The starting design was a 115-residue nanobody that sat against the strands of a bacterial DUF4325 domain-containing protein, with its CDR3 reaching onto the neighbouring helices. All structures and outcomes described here were computed, and none was measured.

Target sequence: MSYTIDLELYRTKGAKIFTGRDRGREVRIACKIDSVAEQYDKIDIIIPSDLFSINPSFFEELFINVVKKYKEDKFYEKFNFMNKGEYPYEKPLKEAIKRILRENTALD

Starting nanobody: QVQLQESGGGLVQPGGSLRLSCAASGSDFSNNAFGWYRQPPGKQREWVATIATSGLTEYADSVKGRFAISRDNAKNTVYLQMNDLKPEDTAVYYCNAGVGIRQSWGQGTQVTVSS

Predicted structure:
């Protein structure tokens, strides 16, 4: 079973940027990504068009619990990304995942 | 890895219809999301439509009500039915697949809407 999270629904009015840990946390709670990941085998994340930037801190807070729970390989198996635009989201996403896993490993 | 090949482009009169196909090769077609994009002459590539793994569809405002995206999981093929075509729909149309964090693109097919 699969579910869709369209980040357009969580874009601040008029914003071309997803940034900030607080905003990442707000979106994580609003889209219920943690419970959705437990209920569905596949989650499509849709990246809006016209974005200038998505900060690693935003992705970090958005995905922190699912990345800690599933680790890198399972996260990539559960999540698909669709980019409506041309912004190269992959680099900040990979950085966020690396930061999450570095902190998790260090605390173990 | 997913490889994508578009087909079905061509020359069509205004008001006409055209159906684009995107053949996907690789495993796990039913677990991927797909989209169509287009690049009009001299302009940036723009999003046209998405069909999620769940089957949810979304459309750009400029094509809503005229275009329909669909998928056939048995044939590993995504379609774009284009109706009521207008000169401004002239573009190279690209199929796209989201597979994990990766994006895969086809080579594109030309659609020309002209009298």
């Amino acid at each position: 079973m699969s579910y869709t999270i369209d980040l357009e629904l969580y874009r601040t009015k008029g914003a071309k940027i997803f940034t900030g840990r607080d905003r990442g946390r707000e979106v994580r709670i609003a889209c219920k990504i943690d419970s959705v990941a437990e209920q569905y085998d596949k989650i499509d994340i849709i990246i809006p068009s016209d974005l200038f930037s998505i900060n690693p801190s935003f992705f970090e807070e958005l995905f922190i619990n699912v990345v800690k729970k599933y680790k890198e390989d399972k996260f990539y198996e559960k999540f698909n990304f669709m980019n409506k635009g041309e912004y190269p989201y992959e680099k900040p996403l990979k950085e966020a995942i690396k930061r999450i896993l570095r902190e998790n490993t260090a605390l173990d | 890895q997913v490889q994508l090949q578009e087909s079905g482009g061509g020359l069509v009169q205004p008001g006409g219809s055209l159906r684009l196909s995107c053949a996907a090769s690789g495993s796990d077609f039913s677990n991927n999301a797909f989209g169509w994009y287009r690049q009009p002459p001299g302009k940036q590539r723009e999003w046209v439509a998405t069909i999620a793994t769940s089957g949810l569809t979304e459309y750009a405002d400029s094509v809503k009500g005229r275009f329909a995206i669909s998928r056939d999981n048995a044939k590993n093929t995504v379609y774009l039915q284009m109706n009521d075509l207008k000169p401004e729909d002239t573009a190279v149309y690209y199929c796209n697949a989201g597979v994990g964090i990766r994006q895969s693109w086809g080579q594109g097919t030309q659609v020309t809407v002209s009298s």

Residues are numbered sequentially along each chain, not by an antibody scheme. In the nanobody's CDR3, Gly100 made backbone hydrogen bonds to target Asn80 and Phe81, while Ile101 lay among target Tyr76, Phe81 and nearby helix residues. In CDR2, Thr53 and Ser54 hydrogen-bonded to a polar patch that included target Ser2, Thr4 and Asp44. Ala33 of CDR1 rested on target Met82, and framework residues Tyr37 and Trp47 lay against target Lys84.

The first mutant combined S54R, A97P and G98V, and computed binding went down sharply. Binder Ser54 had hydrogen-bonded to target Ser2 and Thr4, while Ala97 and Gly98 of CDR3 had grazed target Met82. No reliable pose emerged for the mutant. Proline and valine may have distorted the base of CDR3, although the arginine could also have been responsible.

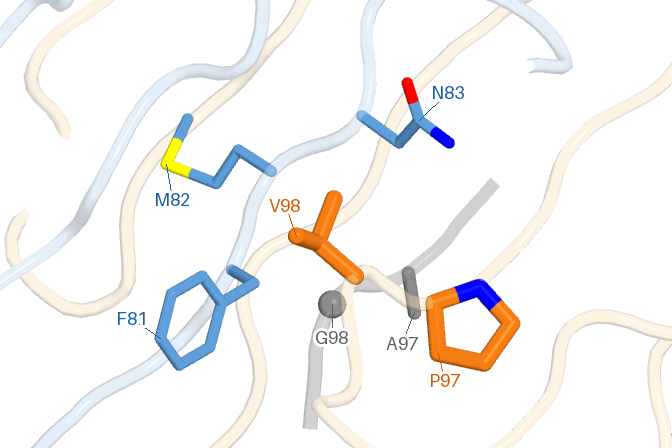
Edits G98V and A97P beside target Phe81, Met82 and Asn83, with old side chains in gray, new ones in orange and target residues in blue. Each close-up shows one of several predicted models, with close polar atoms joined by dashes; the text counts only contacts that most of the models share.

G35E with E58W came out far behind the starting design in the prediction. Gly35 of CDR1 had lain at the edge of target Met82, and Glu58 of CDR2 had formed a salt bridge with target Lys84. The mutant could not be placed with confidence, perhaps because it put a charge beside the methionine, removed the salt bridge, or both.

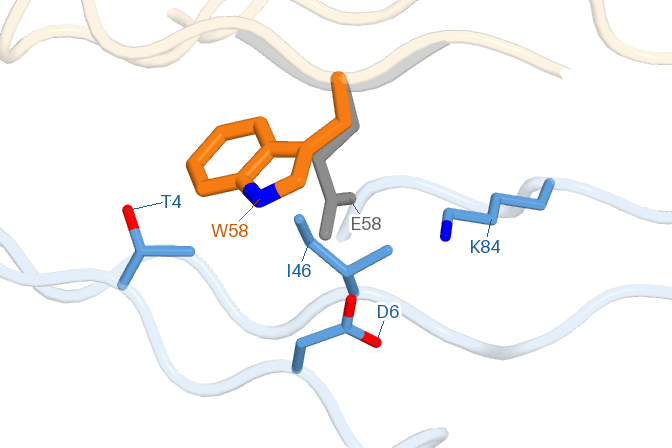
E58W laid onto the earlier pose, near target Thr4, Asp6, Ile46 and Lys84.

A mutant carrying A33L, F34Y and S54F underperformed in silico. Binder Leu33 extended beyond target Met82 to Asp44 and Asn80, while binder Tyr34 remained as marginal as the phenylalanine had been. Binder Phe54 leaned on target Ser2 but lacked the serine's hydrogen bond to target Thr4. That loss was a plausible cost, though the edits were not separated.

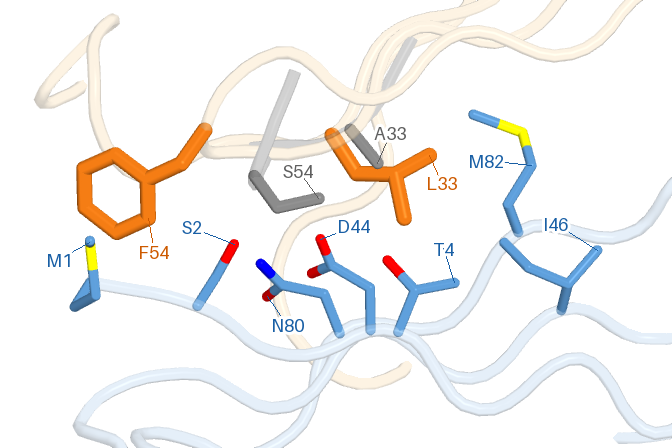
A33L and S54F with target Ser2, Thr4, Asp44, Asn80 and Met82.

Pairing F34V with G100P sent computed binding steeply down, and left no dependable pose. Proline lacks an amide hydrogen and restricts the backbone, so it may have broken the pairing of binder Gly100 with target Asn80 and Phe81. Binder Phe34 had hardly met the target, but this position usually faces a nanobody's core, where valine could leave a cavity.

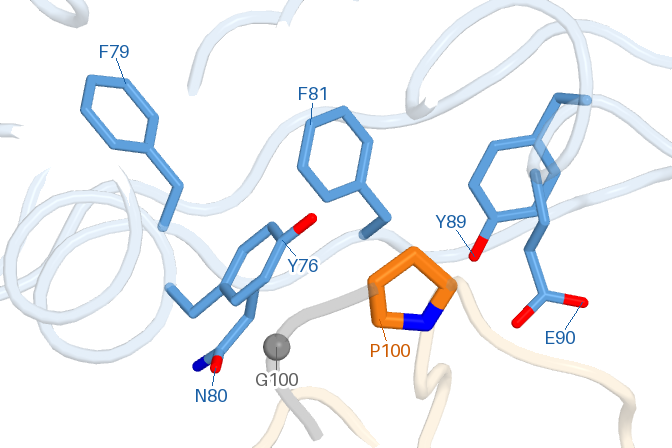
G100P superimposed on the earlier pose, near target Tyr76, Asn80 and Phe81.

N31S, F34S and E58D together also fell far behind in the prediction. Binder Asn31 had rested against target Lys42, with its backbone bonded to target Asn80. With no trustworthy model of the new complex, the cause remained uncertain: serine at binder position 34 may have weakened the core, and the shorter Asp58 may have failed to reach the target's Lys84.

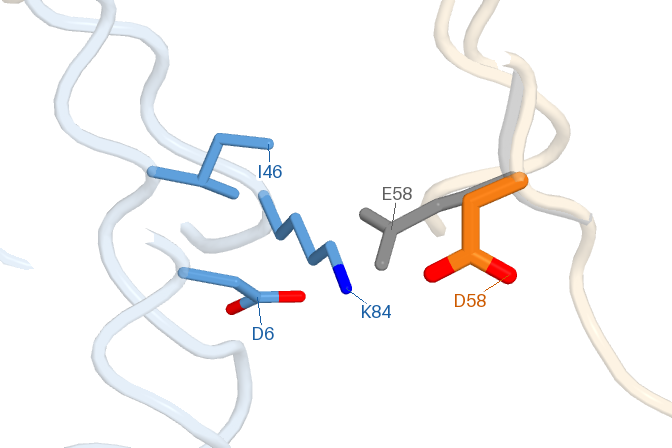
E58D laid onto the earlier pose, beside target Asp6, Ile46 and Lys84.

The single edit T50I outperformed the starting design by a wide margin in silico. Thr50 of CDR2 had only brushed target Met82, whereas isoleucine packed against both Met82 and Lys84. A fully nonpolar side chain probably suited a surface formed by methionine and the hydrocarbon stem of lysine. This mutant became the current lead.

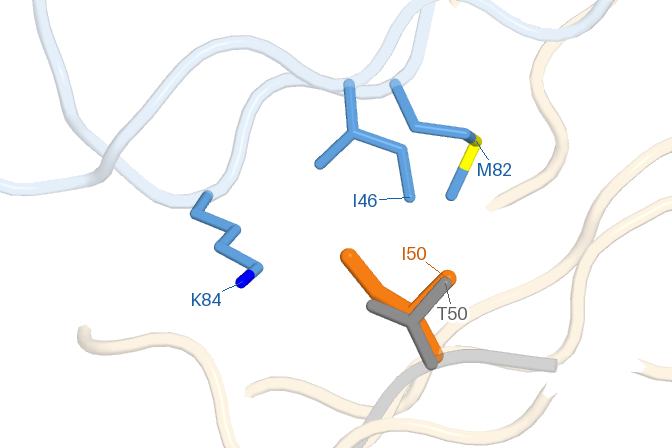
T50I with target Ile46, Met82 and Lys84.

With A33V and G98N added, computed binding went up. Binder Val33 touched target Asp44 and Asn80 as well as Met82, while binder Asn98 stayed at the fringe of the interface, as glycine had. Elsewhere, binder Tyr37 gained contact with target Met82, and binder Thr53 traded a hydrogen bond to target Asn80 for one to Ser2. Fuller packing by valine may have helped, but it was not tested alone, and leucine had reached the same residues in a mutant that fell behind. Both edits entered the current lead.

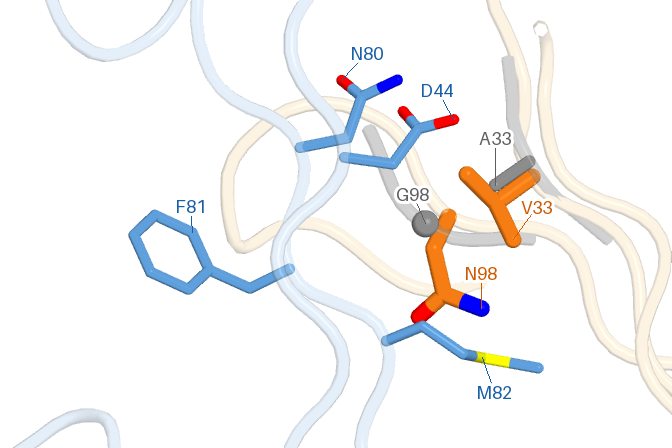
A33V and G98N with target Asp44, Asn80, Phe81 and Met82.

G100A with R102K came out level with the current lead in the prediction, and neither edit was kept. Binder Ala100 preserved the backbone bonds to target Asn80 and Phe81 and added a contact with target Tyr76. At CDR3 position 102, neither arginine nor lysine engaged the target consistently.

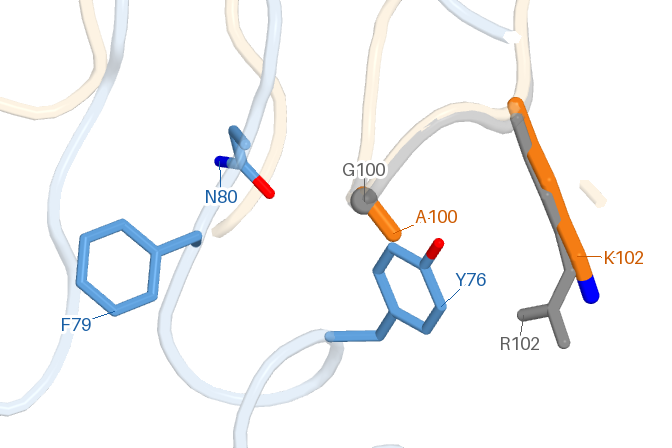
G100A and R102K, shown with target Tyr76, Phe79 and Asn80.

G100A alone likewise left computed binding essentially unchanged. The new methyl group again met target Tyr76 without disturbing the backbone pairing, suggesting that there was room for it but little to gain. The current lead kept its glycine.

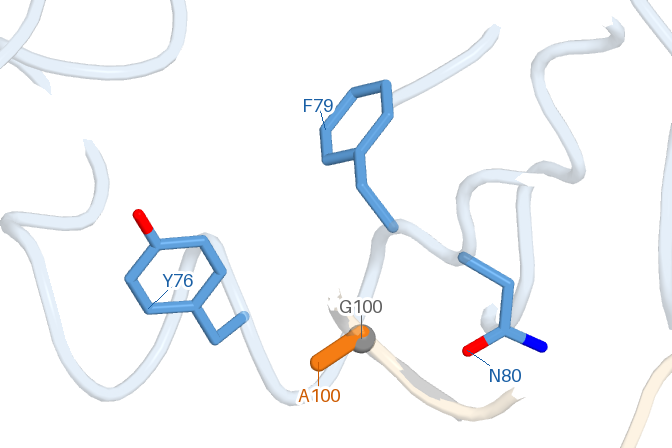
G100A beside target Tyr76, Phe79 and Asn80.

The CDR1 edit N32Y performed on a par with the current lead in silico and was set aside. Neither side chain made lasting contact with the target. A salt bridge between framework Arg45 and target Glu86, seen in the starting design, reappeared without evident benefit.

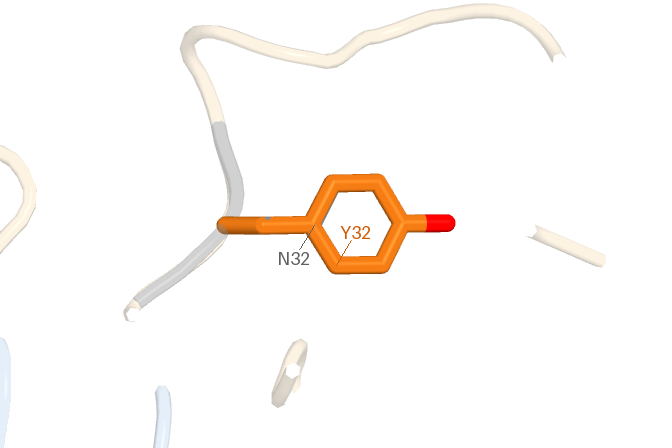
N32Y, with no target residue close enough to be drawn.

Combining G100L with I101V put the mutant far behind in the prediction. In the current lead, Gly100 paired with the target strand and Ile101 nestled among the target's Tyr76, Phe81 and Tyr89. The mutant had no convincing pose. Leucine may have been too bulky so near the strand, or valine too short to fill the aromatic pocket.

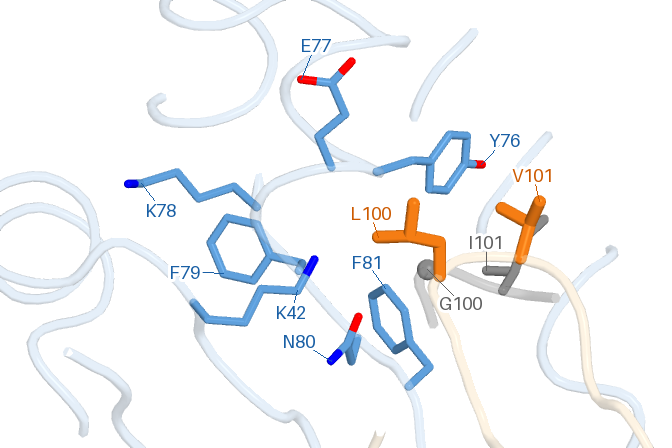
I101V and G100L laid onto the earlier pose, near target Tyr76, Phe79, Asn80 and Phe81.

Computed binding went down with T53S. Serine at this CDR2 position still hydrogen-bonded to target Ser2 and Asp44, but the packing against Asp44 and the backbone bond to Ser2 were gone. Threonine's methyl group therefore seemed to matter, perhaps by filling space and steadying the loop.

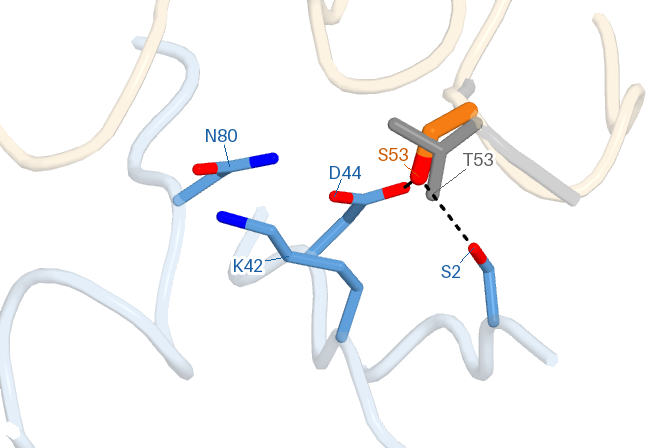
T53S with target Ser2, Lys42, Asp44 and Asn80.

The mutant bearing F34G, V99A and I101F underperformed severely in silico. Binder Phe34 and Val99 had made only glancing contact with the target, whereas binder Ile101 had occupied the aromatic pocket. No pose could be assigned reliably. Glycine may have hollowed out the nanobody's core, or phenylalanine may have overfilled the pocket.

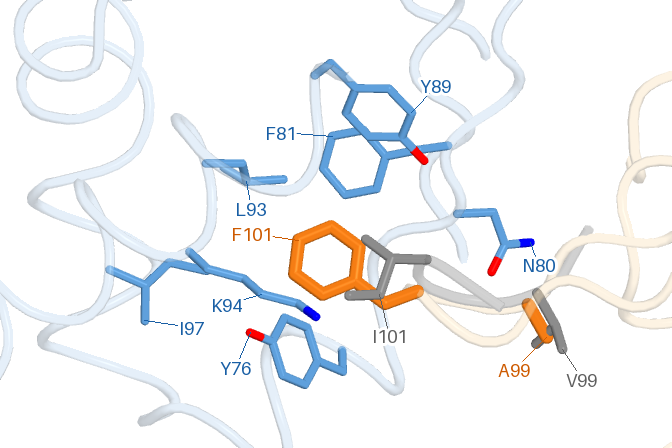
I101F and V99A with target Tyr76, Asn80, Phe81, Tyr89, Leu93 and Lys94.

N32Y, N98A and G100A together came out ahead in the prediction. Binder Ala98 settled against target Met82, which asparagine had only skimmed, and binder Ala100 met target Tyr76, while binder Tyr32 stayed clear of the interface. Binder Tyr37 and Ile101 also regained contact with target Lys84 and Lys94, respectively. Since N32Y and G100A had each been neutral alone, the gain may have come from N98A or from the combination. All three were carried into the current lead.

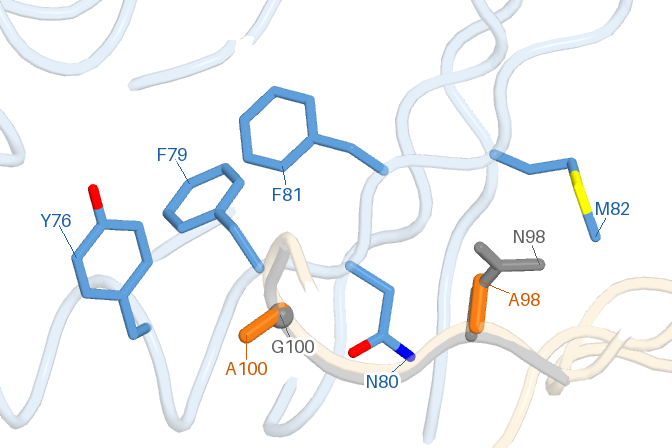
G100A and N98A with target Tyr76, Asn80, Phe81 and Met82.

On that background, G35S lowered computed binding. The CDR1 serine pressed on target Met82 more closely than glycine had, but binder Ala98 lost its own contact with that methionine, and the packing just regained by binder Tyr37 and Ile101 disappeared. Even a small side chain here apparently crowded its neighbours.

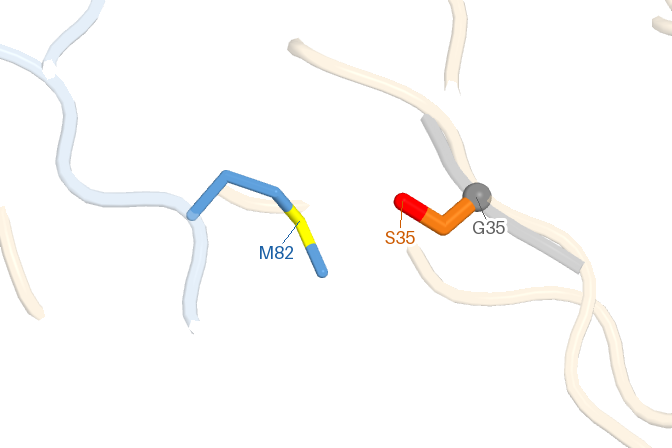
G35S beside target Met82.

N96I finished neither ahead nor behind in the prediction and was not retained. Asn96 of CDR3 had scarcely reached target Met82, and isoleucine made no persistent contact, as might be expected at a peripheral position. A new hydrogen bond from binder Gln103 to the backbone of target Asn83 brought no net gain.

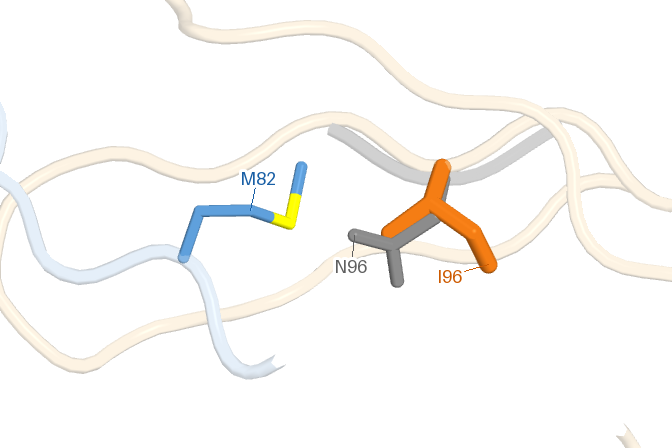
N96I near target Met82.

The T53H mutant underperformed the current lead in silico. Histidine kept the bonds and packing with target Asp44 and added a hydrogen bond to target Asn80, but gave up threonine's contacts with target Ser2 and Lys42. Binder Asn31, Ser54 and Ala98 lost packing too, suggesting that the larger ring unsettled the surrounding loops.

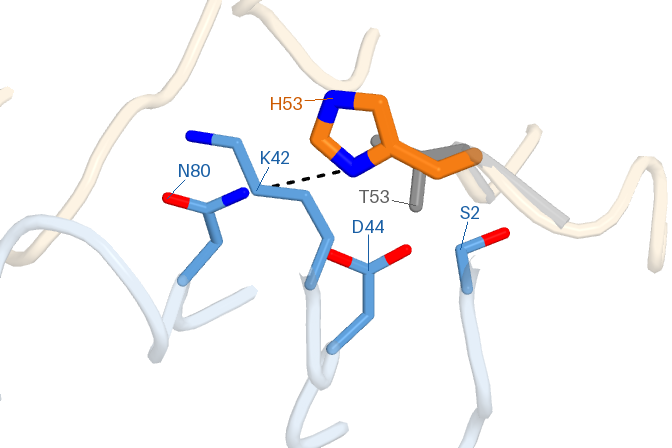
T53H with target Ser2, Lys42, Asp44 and Asn80.

With I50W, computed binding again went down. Tryptophan touched target Ile46, Met82 and Lys84, as isoleucine had, and extended to target Thr4, but binder Thr53 lost its backbone bond to target Ser2. The indole may have nudged CDR2 out of place, so that broader coverage came at the expense of fit.

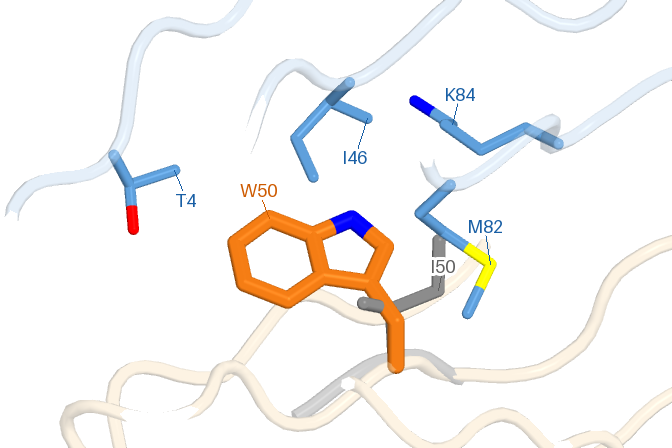
I50W with target Thr4, Ile46, Met82 and Lys84.

E58F with A100V came out far behind the current lead in the prediction. Binder Phe58 lay across target Thr4, Asp6 and Ile46, removing a like-charge approach to Asp6 but also the salt bridge to target Lys84. Binder Val100 kept alanine's contacts, while binder Thr53 lost its backbone bond to target Ser2. The missing salt bridge was a plausible cause, although strain from the branched valine could not be excluded.

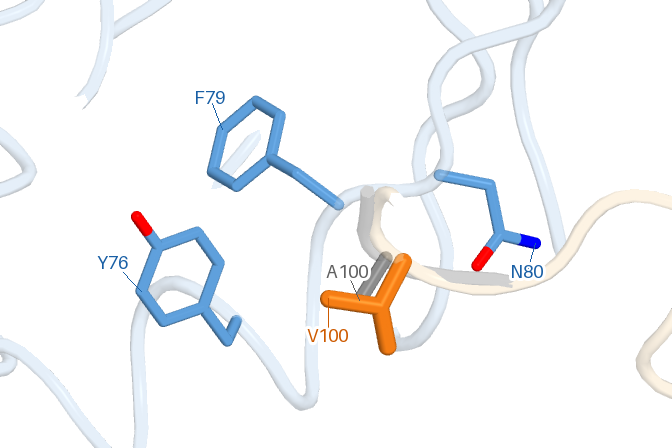
A100V beside target Tyr76, Phe79 and Asn80.

The best design overall carried N32Y, A33V, T50I, G98A and G100A, with position 98 having passed through asparagine. It far outperformed the starting nanobody in silico, and its interface was modelled with confidence.

Final nanobody: QVQLQESGGGLVQPGGSLRLSCAASGSDFSNYVFGWYRQPPGKQREWVAIIATSGLTEYADSVKGRFAISRDNAKNTVYLQMNDLKPEDTAVYYCNAAVAIRQSWGQGTQVTVSS

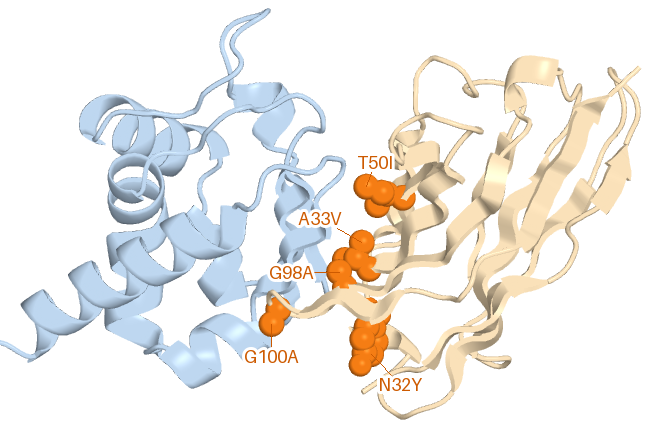
The whole final complex, with the target in pale blue, the binder in pale orange and side chains that differ from the start as orange spheres.

Taken together, the predictions favoured compact nonpolar side chains around the target's Met82. The clearest case was binder Ile50, which spanned target Ile46, Met82 and Lys84 and did better than either threonine or tryptophan. Binder Val33 and Ala98 completed this patch, though each arrived with other edits, and glycine was preferred to serine at binder position 35. Against target Ser2 and Asp44, the preferred residue was binder Thr53, offering both a hydroxyl and a methyl group, with binder Ser54 bonding alongside. In CDR3, glycine or alanine at position 100 allowed backbone pairing with target Asn80 and Phe81, while binder Ile101 sat among target Tyr76, Phe81 and Tyr89.

The predictions disfavoured large rings at binder positions 50 and 53. Every mutant that replaced binder Phe34, Ser54 or Ile101, altered the Glu58 that bridged to target Lys84, or went beyond alanine at binder position 100 also fell behind, although those edits always came in combinations. Binder positions 32, 96 and 102 tolerated the substitutions tried. On this target, computed binding was best served by modest hydrophobic additions that left the backbone pairing and the salt bridge to Lys84 in place.